# Editing a nanobody against an Arthrobacter EthD family reductase

The target is an EthD family reductase from Arthrobacter: MYKLIFVTKRKAGLSQEEYFQHYAEVHFPLATAIPGLISYNQMPIVHGAWYGSDSFPDYDAVSEYTFESKEAADLAYASPEGIALNEDTGEFIDWDTVLTIPVEVNQSHTAAKHWVKNRVHQE

The starting nanobody, numbered sequentially along its chain: QVQLVESGGGLVQAGGSLRLSCAASGFTGRIGNVAWYRQAPGKEREWVAAIADSGDSTKYADSVKGRFTISRDNAKNTVYLQMNSLKPEDTAVYYCYVMGRRGYWGQGTQVTVSA

The two are predicted to dock like this:
Amino acid sequence: MYKLIFVTKRKAGLSQEEYFQHYAEVHFPLATAIPGLISYNQMPIVHGAWYGSDSFPDYDAVSEYTFESKEAADLAYASPEGIALNEDTGEFIDWDTVLTIPVEVNQSHTAAKHWVKNRVHQE
Amino acid sequence: QVQLVESGGGLVQAGGSLRLSCAASGFTGRIGNVAWYRQAPGKEREWVAAIADSGDSTKYADSVKGRFTISRDNAKNTVYLQMNSLKPEDTAVYYCYVMGRRGYWGQGTQVTVSA
Repeated sequence: MYKLIFVTKRKAGLSQEEYFQHYAEVHFPLATAIPGLISYNQMPIVHGAWYGSDSFPDYDAVSEYTFESKEAADLAYASPEGIALNEDTGEFIDWDTVLTIPVEVNQSHTAAKHWVKNRVHQE
Repeated sequence: QVQLVESGGGLVQAGGSLRLSCAASGFTGRIGNVAWYRQAPGKEREWVAAIADSGDSTKYADSVKGRFTISRDNAKNTVYLQMNSLKPEDTAVYYCYVMGRRGYWGQGTQVTVSA
């Protein structure tokens, strides 16, 4: 498994509300259309919530794209859908400050959760 | 800083061939994925072909498959589009799009295919 992690700030002149609205309504459908995507998460940063944590006061969100391999990610971003996604990034994200973190997944664990109606996760 | 220079366009008769080049400079390290787009007068910019960073994977629009070949020379940070069996419908300004930190567009090169 190969993941691309992006840490993003809103483009100058946008409110947080405008940023997250565009993220959810415009960027999300574009992202989910790219070929070979296994999973995609949009994760607003929760500032100051964990004692002793580092702070990223000017950053708004983290996104996570998961592919089978680096090659699958390369093909996805070279596709028309991937290029459309990348062009949309410039509409609401400050390109100059994006942190791009490619990672591999060595091990993964999903713990069993408390029983809730309509959902059960094994492991 | 970052510069993309397309070249190799021109006037050619139908059935002819042209080889386009996209030379990239000002990038840190080698260039990432590259695509060629084209824009005919009065039409939207159209994706034509792409080559992955690895150089192992290429993709083509159906309209050019079998006639066009994309390739790259990483030592020169240059991408090529070999265009064979050209048709009047291939007449357009051709742009390279290079993925570095962000996407970058070249200035374009004119290809004109006469009947």

All structures and binding outcomes here are computed predictions, not measurements.

## Trial 1

How does p.Ala50Asp, in CDR2, affect binding to the target?

Result: Very unfavourably, by prediction. Binder Ala50 rests against target Ala78, whereas the aspartate variant has no reliable pose. A charge probably fits poorly against that small nonpolar side chain. The starting design remains the running best.

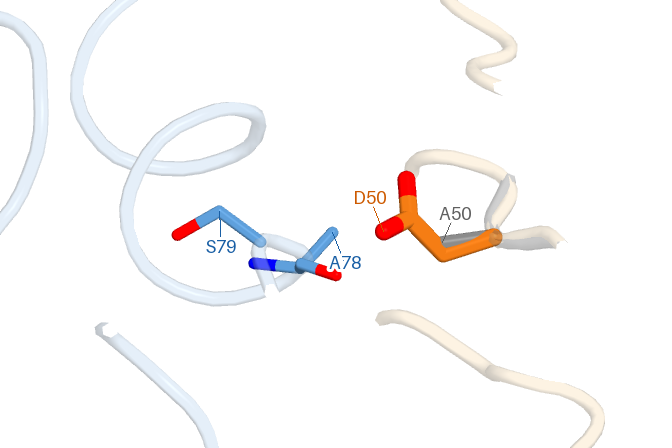
The p.Ala50Asp variant is laid onto the earlier pose near target Ala78 and Ser79, with the old side chain gray, the new one orange and target residues blue. Dashes in these pictures mark polar contacts in a single prediction; the text goes by what most predictions agree on, which may be fewer bonds.

## Trial 2

Do the CDR2 edits p.Ser54Thr and p.Asp56Gly together make a stronger binder or a weaker one?

Result: Neither; predicted binding is about equivalent. The old residues only graze target Asp74 and Glu71, respectively, and their replacements make no lasting contact. Binder Asn33 and Trp47 also lose contacts with target Ala78, at little apparent cost. Neither edit is kept.

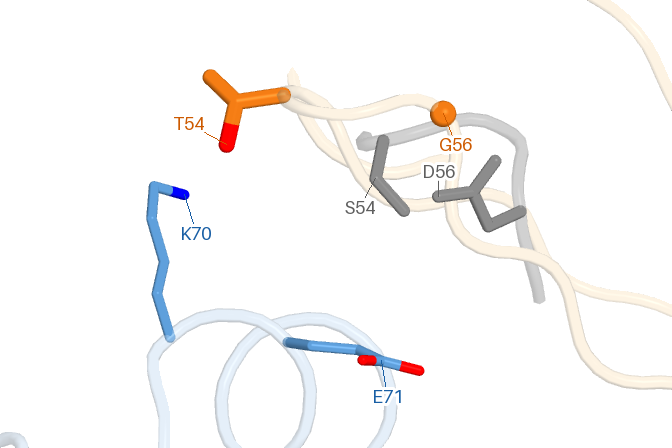
Edits p.Ser54Thr and p.Asp56Gly appear with target Lys70 and Glu71.

## Trial 3

Does p.Arg102Val, in CDR3, cost any binding?

Result: Yes, a large loss is predicted. Binder Arg102 lies against target Trp95 and forms a salt bridge with target Asp96. Valine lacks both the reach and the charge, which may explain why no dependable pose emerges. Arginine stays.

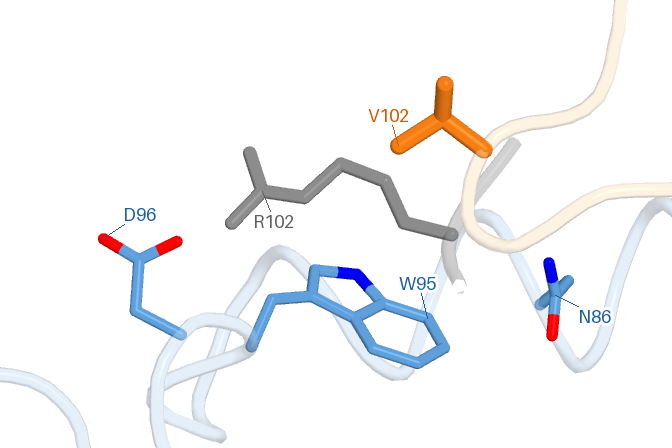
Edit p.Arg102Val appears with target Asn86, Trp95 and Asp96.

## Trial 4

Are p.Ala50Pro in CDR2 and p.Arg101Leu in CDR3 likely to harm binding together?

Result: Yes, the pair is predicted to be harmful. The variant's pose is uncertain. Proline could distort the strand facing target Ala78, while leucine's side chain cannot reproduce arginine's hydrogen bonds to the backbone of target Asp96 and Val98. Either could be responsible, and both are dropped.

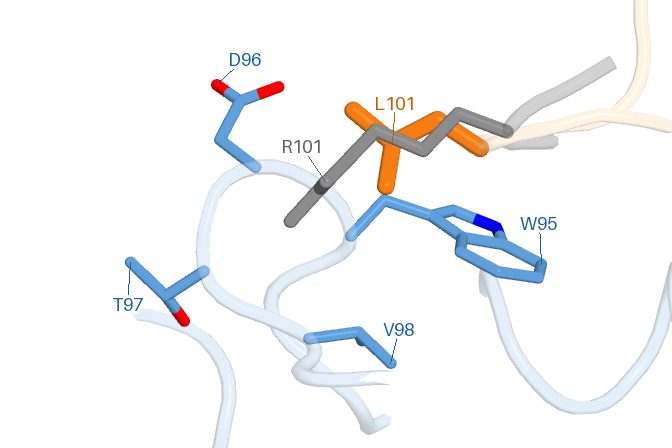
Edit p.Arg101Leu appears with target Trp95, Asp96, Thr97 and Val98.

## Trial 5

Can p.Asp53Glu, in CDR2, be regarded as beneficial?

Result: No, it is predicted to be detrimental. Binder Asp53 forms a salt bridge with target Lys70 while sitting near the like charge of target Asp74. Glutamate yields no trustworthy pose, perhaps because its extra carbon misplaces the charge between those neighbours. Aspartate stays.

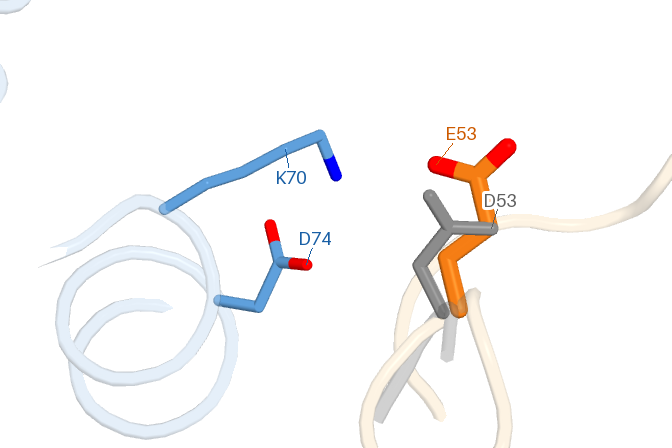
Edit p.Asp53Glu appears with target Lys70 and Asp74.

## Trial 6

What effect does p.Arg101His, in CDR3, have on binding?

Result: Predicted binding is essentially unaltered. Histidine gives up the hydrogen bonds to the backbone of target Asp96 and Val98, but leans on Val98 and hydrogen-bonds to target Thr100. The new contacts seem to offset the old, and the edit is not adopted.

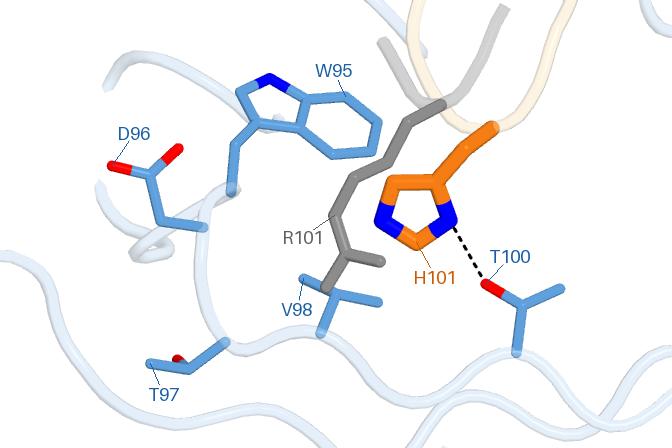
Edit p.Arg101His appears with target Trp95, Asp96, Val98 and Thr100.

## Trial 7

With p.Val34Ala in CDR1 and p.Met99Phe in CDR3, is the binder stronger or weaker than the running best?

Result: Stronger, by prediction. Binder Phe99 keeps methionine's contact with target Tyr77 and also reaches target Asn86, plausibly through its broad ring. Binder Ala34 brushes target Ala78, where valine had no steady contact. The gain comes although binder Trp47 and Ser57 lose hydrogen bonds to target Ala78 and Glu71, respectively. Neither edit can take sole credit, and both enter the running best.

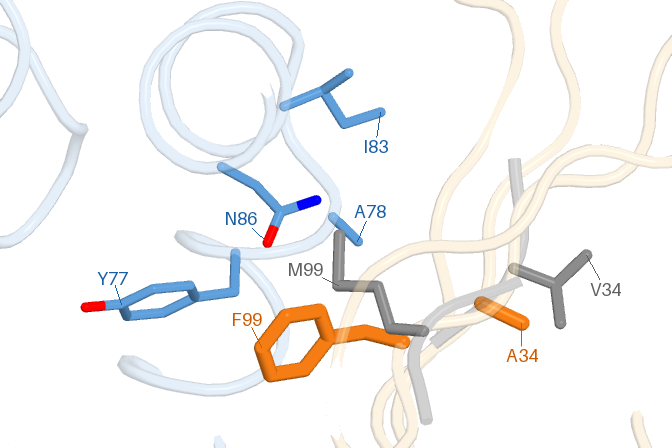
Edits p.Met99Phe and p.Val34Ala appear with target Tyr77, Ala78, Ile83 and Asn86.

## Trial 8

Is there a binding cost to p.Tyr97Arg, in CDR3?

Result: Yes, the predicted cost is large. Binder Tyr97 covers target Ile83 and hydrogen-bonds to target Asn86. With arginine, the binder cannot be placed reliably, suggesting that a flexible, charged chain is a poor substitute for a ring on this hydrophobic spot. The edit is dropped.

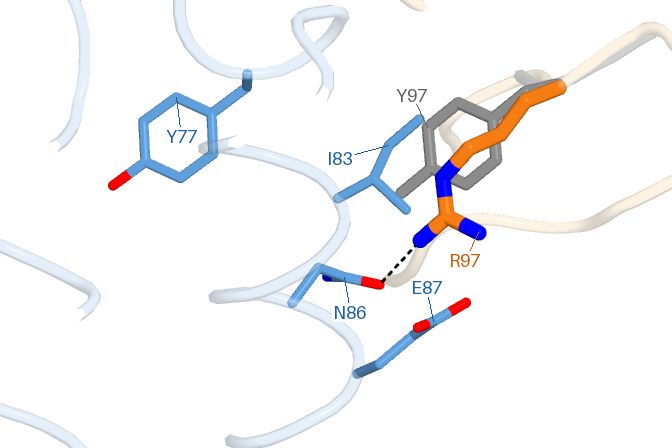
Edit p.Tyr97Arg appears with target Tyr77, Ile83, Asn86 and Glu87.

## Trial 9

Is p.Tyr97Trp, at the same CDR3 position, likely to be harmful?

Result: No, it is predicted to be beneficial. Tryptophan loses the hydrogen bond to target Asn86 but spans target Ala78 and Ile83. Binder Trp47 regains its hydrogen bond to the target Ala78 backbone, while binder Phe99 leaves target Asn86. Wider nonpolar coverage seems to outweigh the losses, and the edit joins the running best.

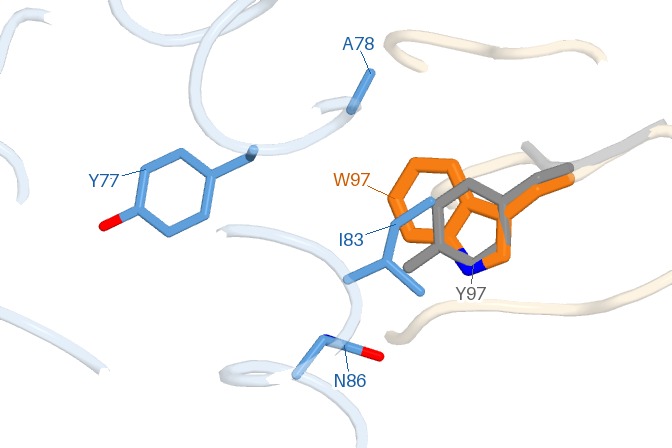
Edit p.Tyr97Trp appears with target Tyr77, Ala78, Ile83 and Asn86.

## Trial 10

Does p.Asp53Pro, in CDR2, benefit engagement of the target?

Result: No, the modelled effect is detrimental. Proline nestles against target Asp74 and removes the charge repulsion, but forfeits the salt bridge to target Lys70 and a backbone hydrogen bond to Asp74. Binder Trp47 also loses its bond to target Ala78. These bonds apparently matter more than the repulsion, so aspartate stays.

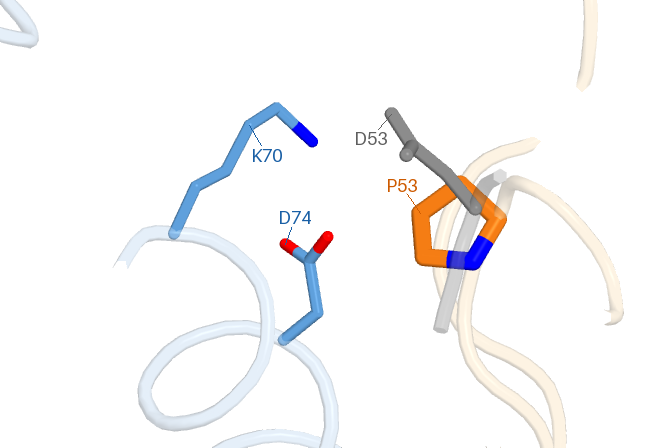
Edit p.Asp53Pro appears with target Lys70 and Asp74.

## Trial 11

How do the CDR3 edits p.Arg102Ile and p.Gly103Tyr together affect binding?

Result: Predicted binding suffers greatly. In the running best, Arg102 rests on target Trp95 and the Gly103 backbone hydrogen-bonds to target Asn86. The variant has no credible pose. Isoleucine may share valine's shortcomings, or tyrosine may crowd the loop; the pair cannot separate these explanations. Both are dropped.

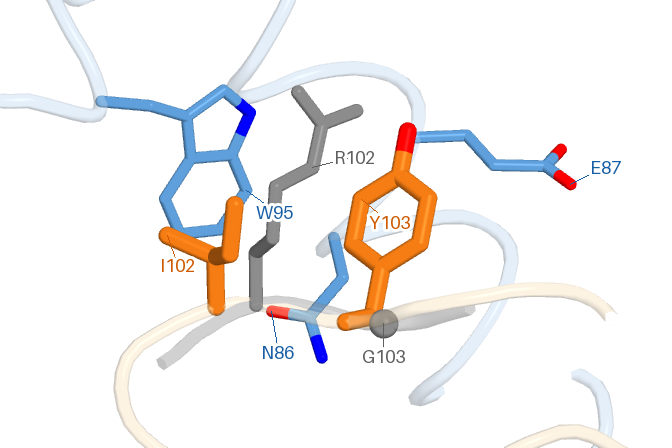
Edits p.Gly103Tyr and p.Arg102Ile appear with target Asn86, Glu87 and Trp95.

## Trial 12

Do p.Ser57Tyr in CDR2 and p.Arg101Gln in CDR3 give a stronger binder or a weaker one?

Result: A weaker one is predicted. Tyrosine retains contact with target Glu71 but loses Leu75. Glutamine only skims target Trp95, without arginine's bonds to the target backbone. Binder Asn33, Trp47 and Ala50 lose contacts with target Ala78, while binder Tyr37 gains contacts with target Ala78 and Pro80. This suggests a shifted binder, attributable to neither edit alone, and neither is kept.

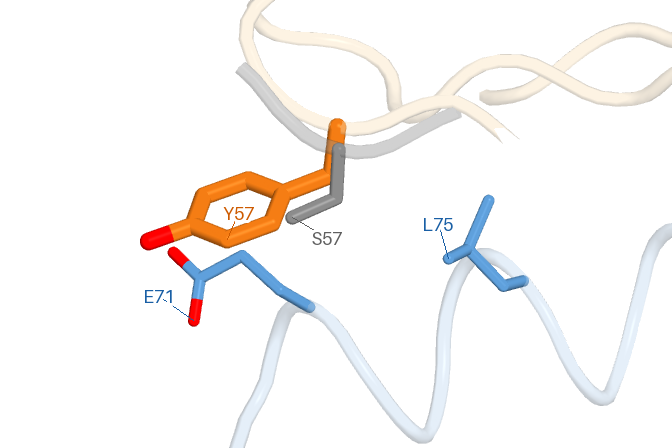
Edit p.Ser57Tyr appears with target Glu71 and Leu75.

## Trial 13

Does p.Arg101Lys, in CDR3, cost anything in binding?

Result: No, predicted binding holds about level. Lysine, also a long hydrogen-bond donor, preserves the bonds to the backbone of target Asp96 and Val98. Binder Ser57 stops packing against target Glu71, with little evident effect. The running best keeps arginine.

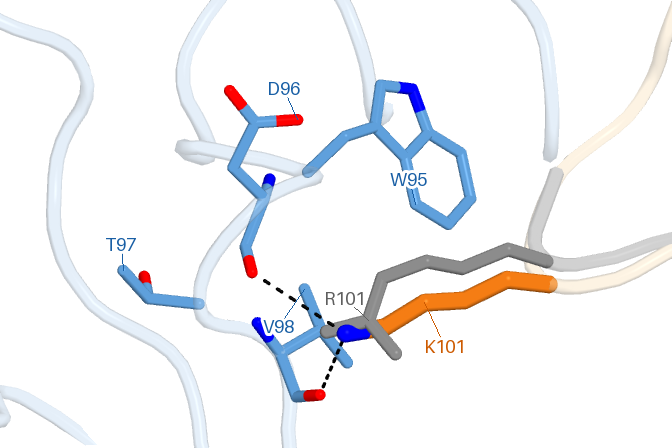
Edit p.Arg101Lys appears with target Trp95, Asp96, Thr97 and Val98.

## Trial 14

Is p.Ala34Ser, in CDR1, likely to harm binding?

Result: No, it is predicted to be roughly neutral. Both small residues make only glancing contact with target Ala78, so the added hydroxyl seems to offer little. Alanine stays.

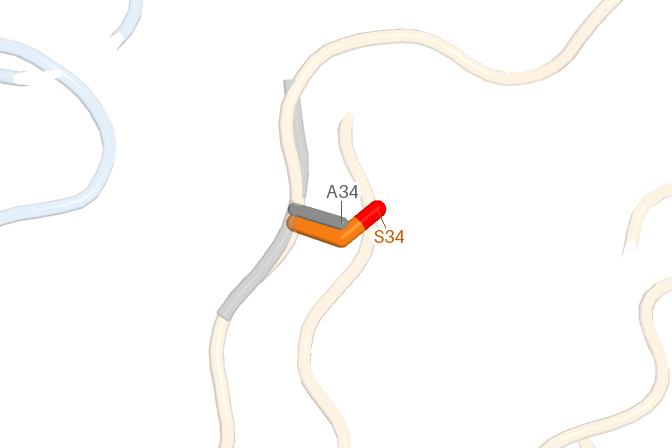
Edit p.Ala34Ser appears with no target residue near enough to draw.

## Trial 15

Can p.Ala52Ser, in CDR2, be considered beneficial?

Result: Yes, a benefit is predicted. Serine sits against target Asp74 just as alanine does, and binder Ser57 loses its packing against target Glu71. These contacts do not explain the gain, though a small hydroxyl could suit the acidic surroundings. The edit joins the running best.

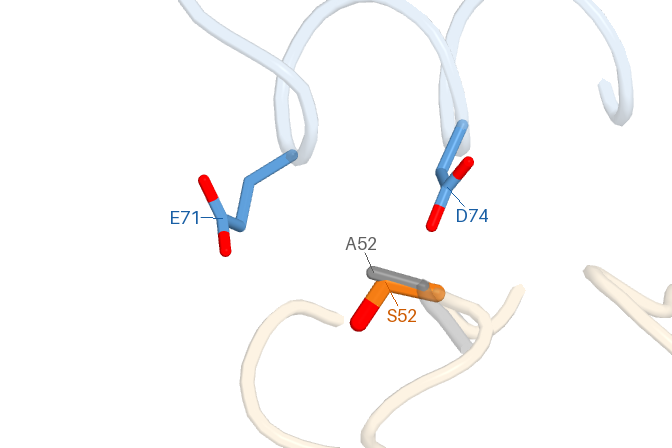
Edit p.Ala52Ser appears with target Glu71 and Asp74.

## Trial 16

What do p.Ser52Asn in CDR2 and p.Trp97Met in CDR3 do to binding?

Result: Predicted binding falls sharply. No convincing pose remains. Asparagine may be too bulky beside target Asp74, and methionine lacks the ring that covers target Ala78 and Ile83. Their separate effects are unknown, and both are dropped.

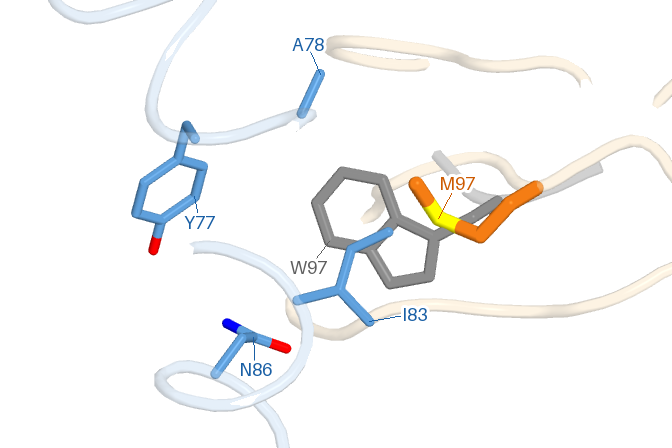
Edit p.Trp97Met appears with target Tyr77, Ala78, Ile83 and Asn86.

## Trial 17

Is the CDR1 variant p.Asn33Tyr a stronger binder than the running best, or a weaker one?

Result: Much stronger, by prediction. Tyrosine gives up asparagine's hydrogen bond to the target Asp74 backbone, but keeps packing against target Asp74 and Ala78 and adds Tyr77. Although binder Trp97 loses contact with target Ala78, the new ring probably covers this helix face more fully. The edit joins the running best.

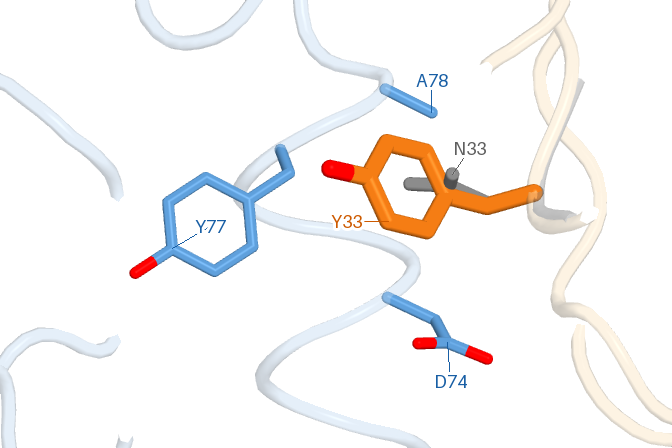
Edit p.Asn33Tyr appears with target Asp74, Tyr77 and Ala78.

## Trial 18

Does p.Ser54Arg, in CDR2, come at a cost in binding?

Result: Yes, a loss is predicted. Arginine turns serine's hydrogen bond with target Glu71 into a salt bridge, but binder Ser52 and Ser57 both lose their hydrogen bonds to that glutamate. One long charged chain seems a poor trade for a cluster of small hydroxyls. Serine stays.

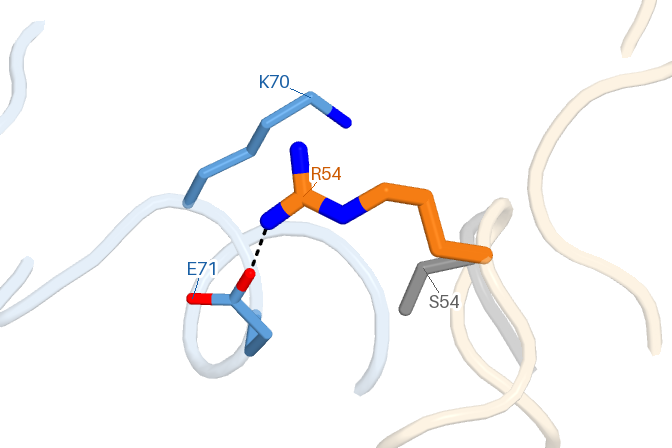
Edit p.Ser54Arg appears with target Lys70 and Glu71.

## What this target wants from a binder

The best design overall carries p.Asn33Tyr, p.Val34Ala, p.Ala52Ser, p.Tyr97Trp and p.Met99Phe. It has a confidently modelled interface and is predicted to bind far better than the start.

Its sequence is: QVQLVESGGGLVQAGGSLRLSCAASGFTGRIGYAAWYRQAPGKEREWVAAISDSGDSTKYADSVKGRFTISRDNAKNTVYLQMNSLKPEDTAVYYCWVFGRRGYWGQGTQVTVSA

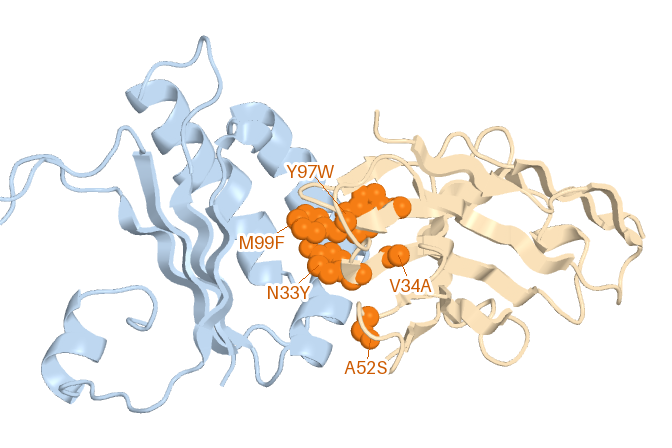
The final complex shows the target in pale blue, the binder in pale orange and the side chains changed from the start as orange spheres.

The predictions favor aromatic rings over the target's helical surface: binder Tyr33 on target Asp74, Tyr77 and Ala78, and binder Trp97 on target Ile83 and Asn86. Binder Phe99, introduced only alongside Ala34, ends up against target Trp95. Framework Tyr37, Trp47 and Trp105, never edited, add packing around target Pro80 and Ile83.

In CDR2 they favor short side chains: Ala50 against target Ala78, serines at 52, 54 and 57 hydrogen-bonding to target Glu71, and Asp53 paired with target Lys70. In CDR3 they favor the long Arg102 on target Trp95, while binder position 101 accepts arginine, lysine or histidine.

The predictions argue against aspartate at binder position 50, glutamate or proline at 53, arginine at 54 or 97, and valine at 102. Across this interface, they favor ring coverage of nonpolar patches and closely fitted polar groups over simply adding charge.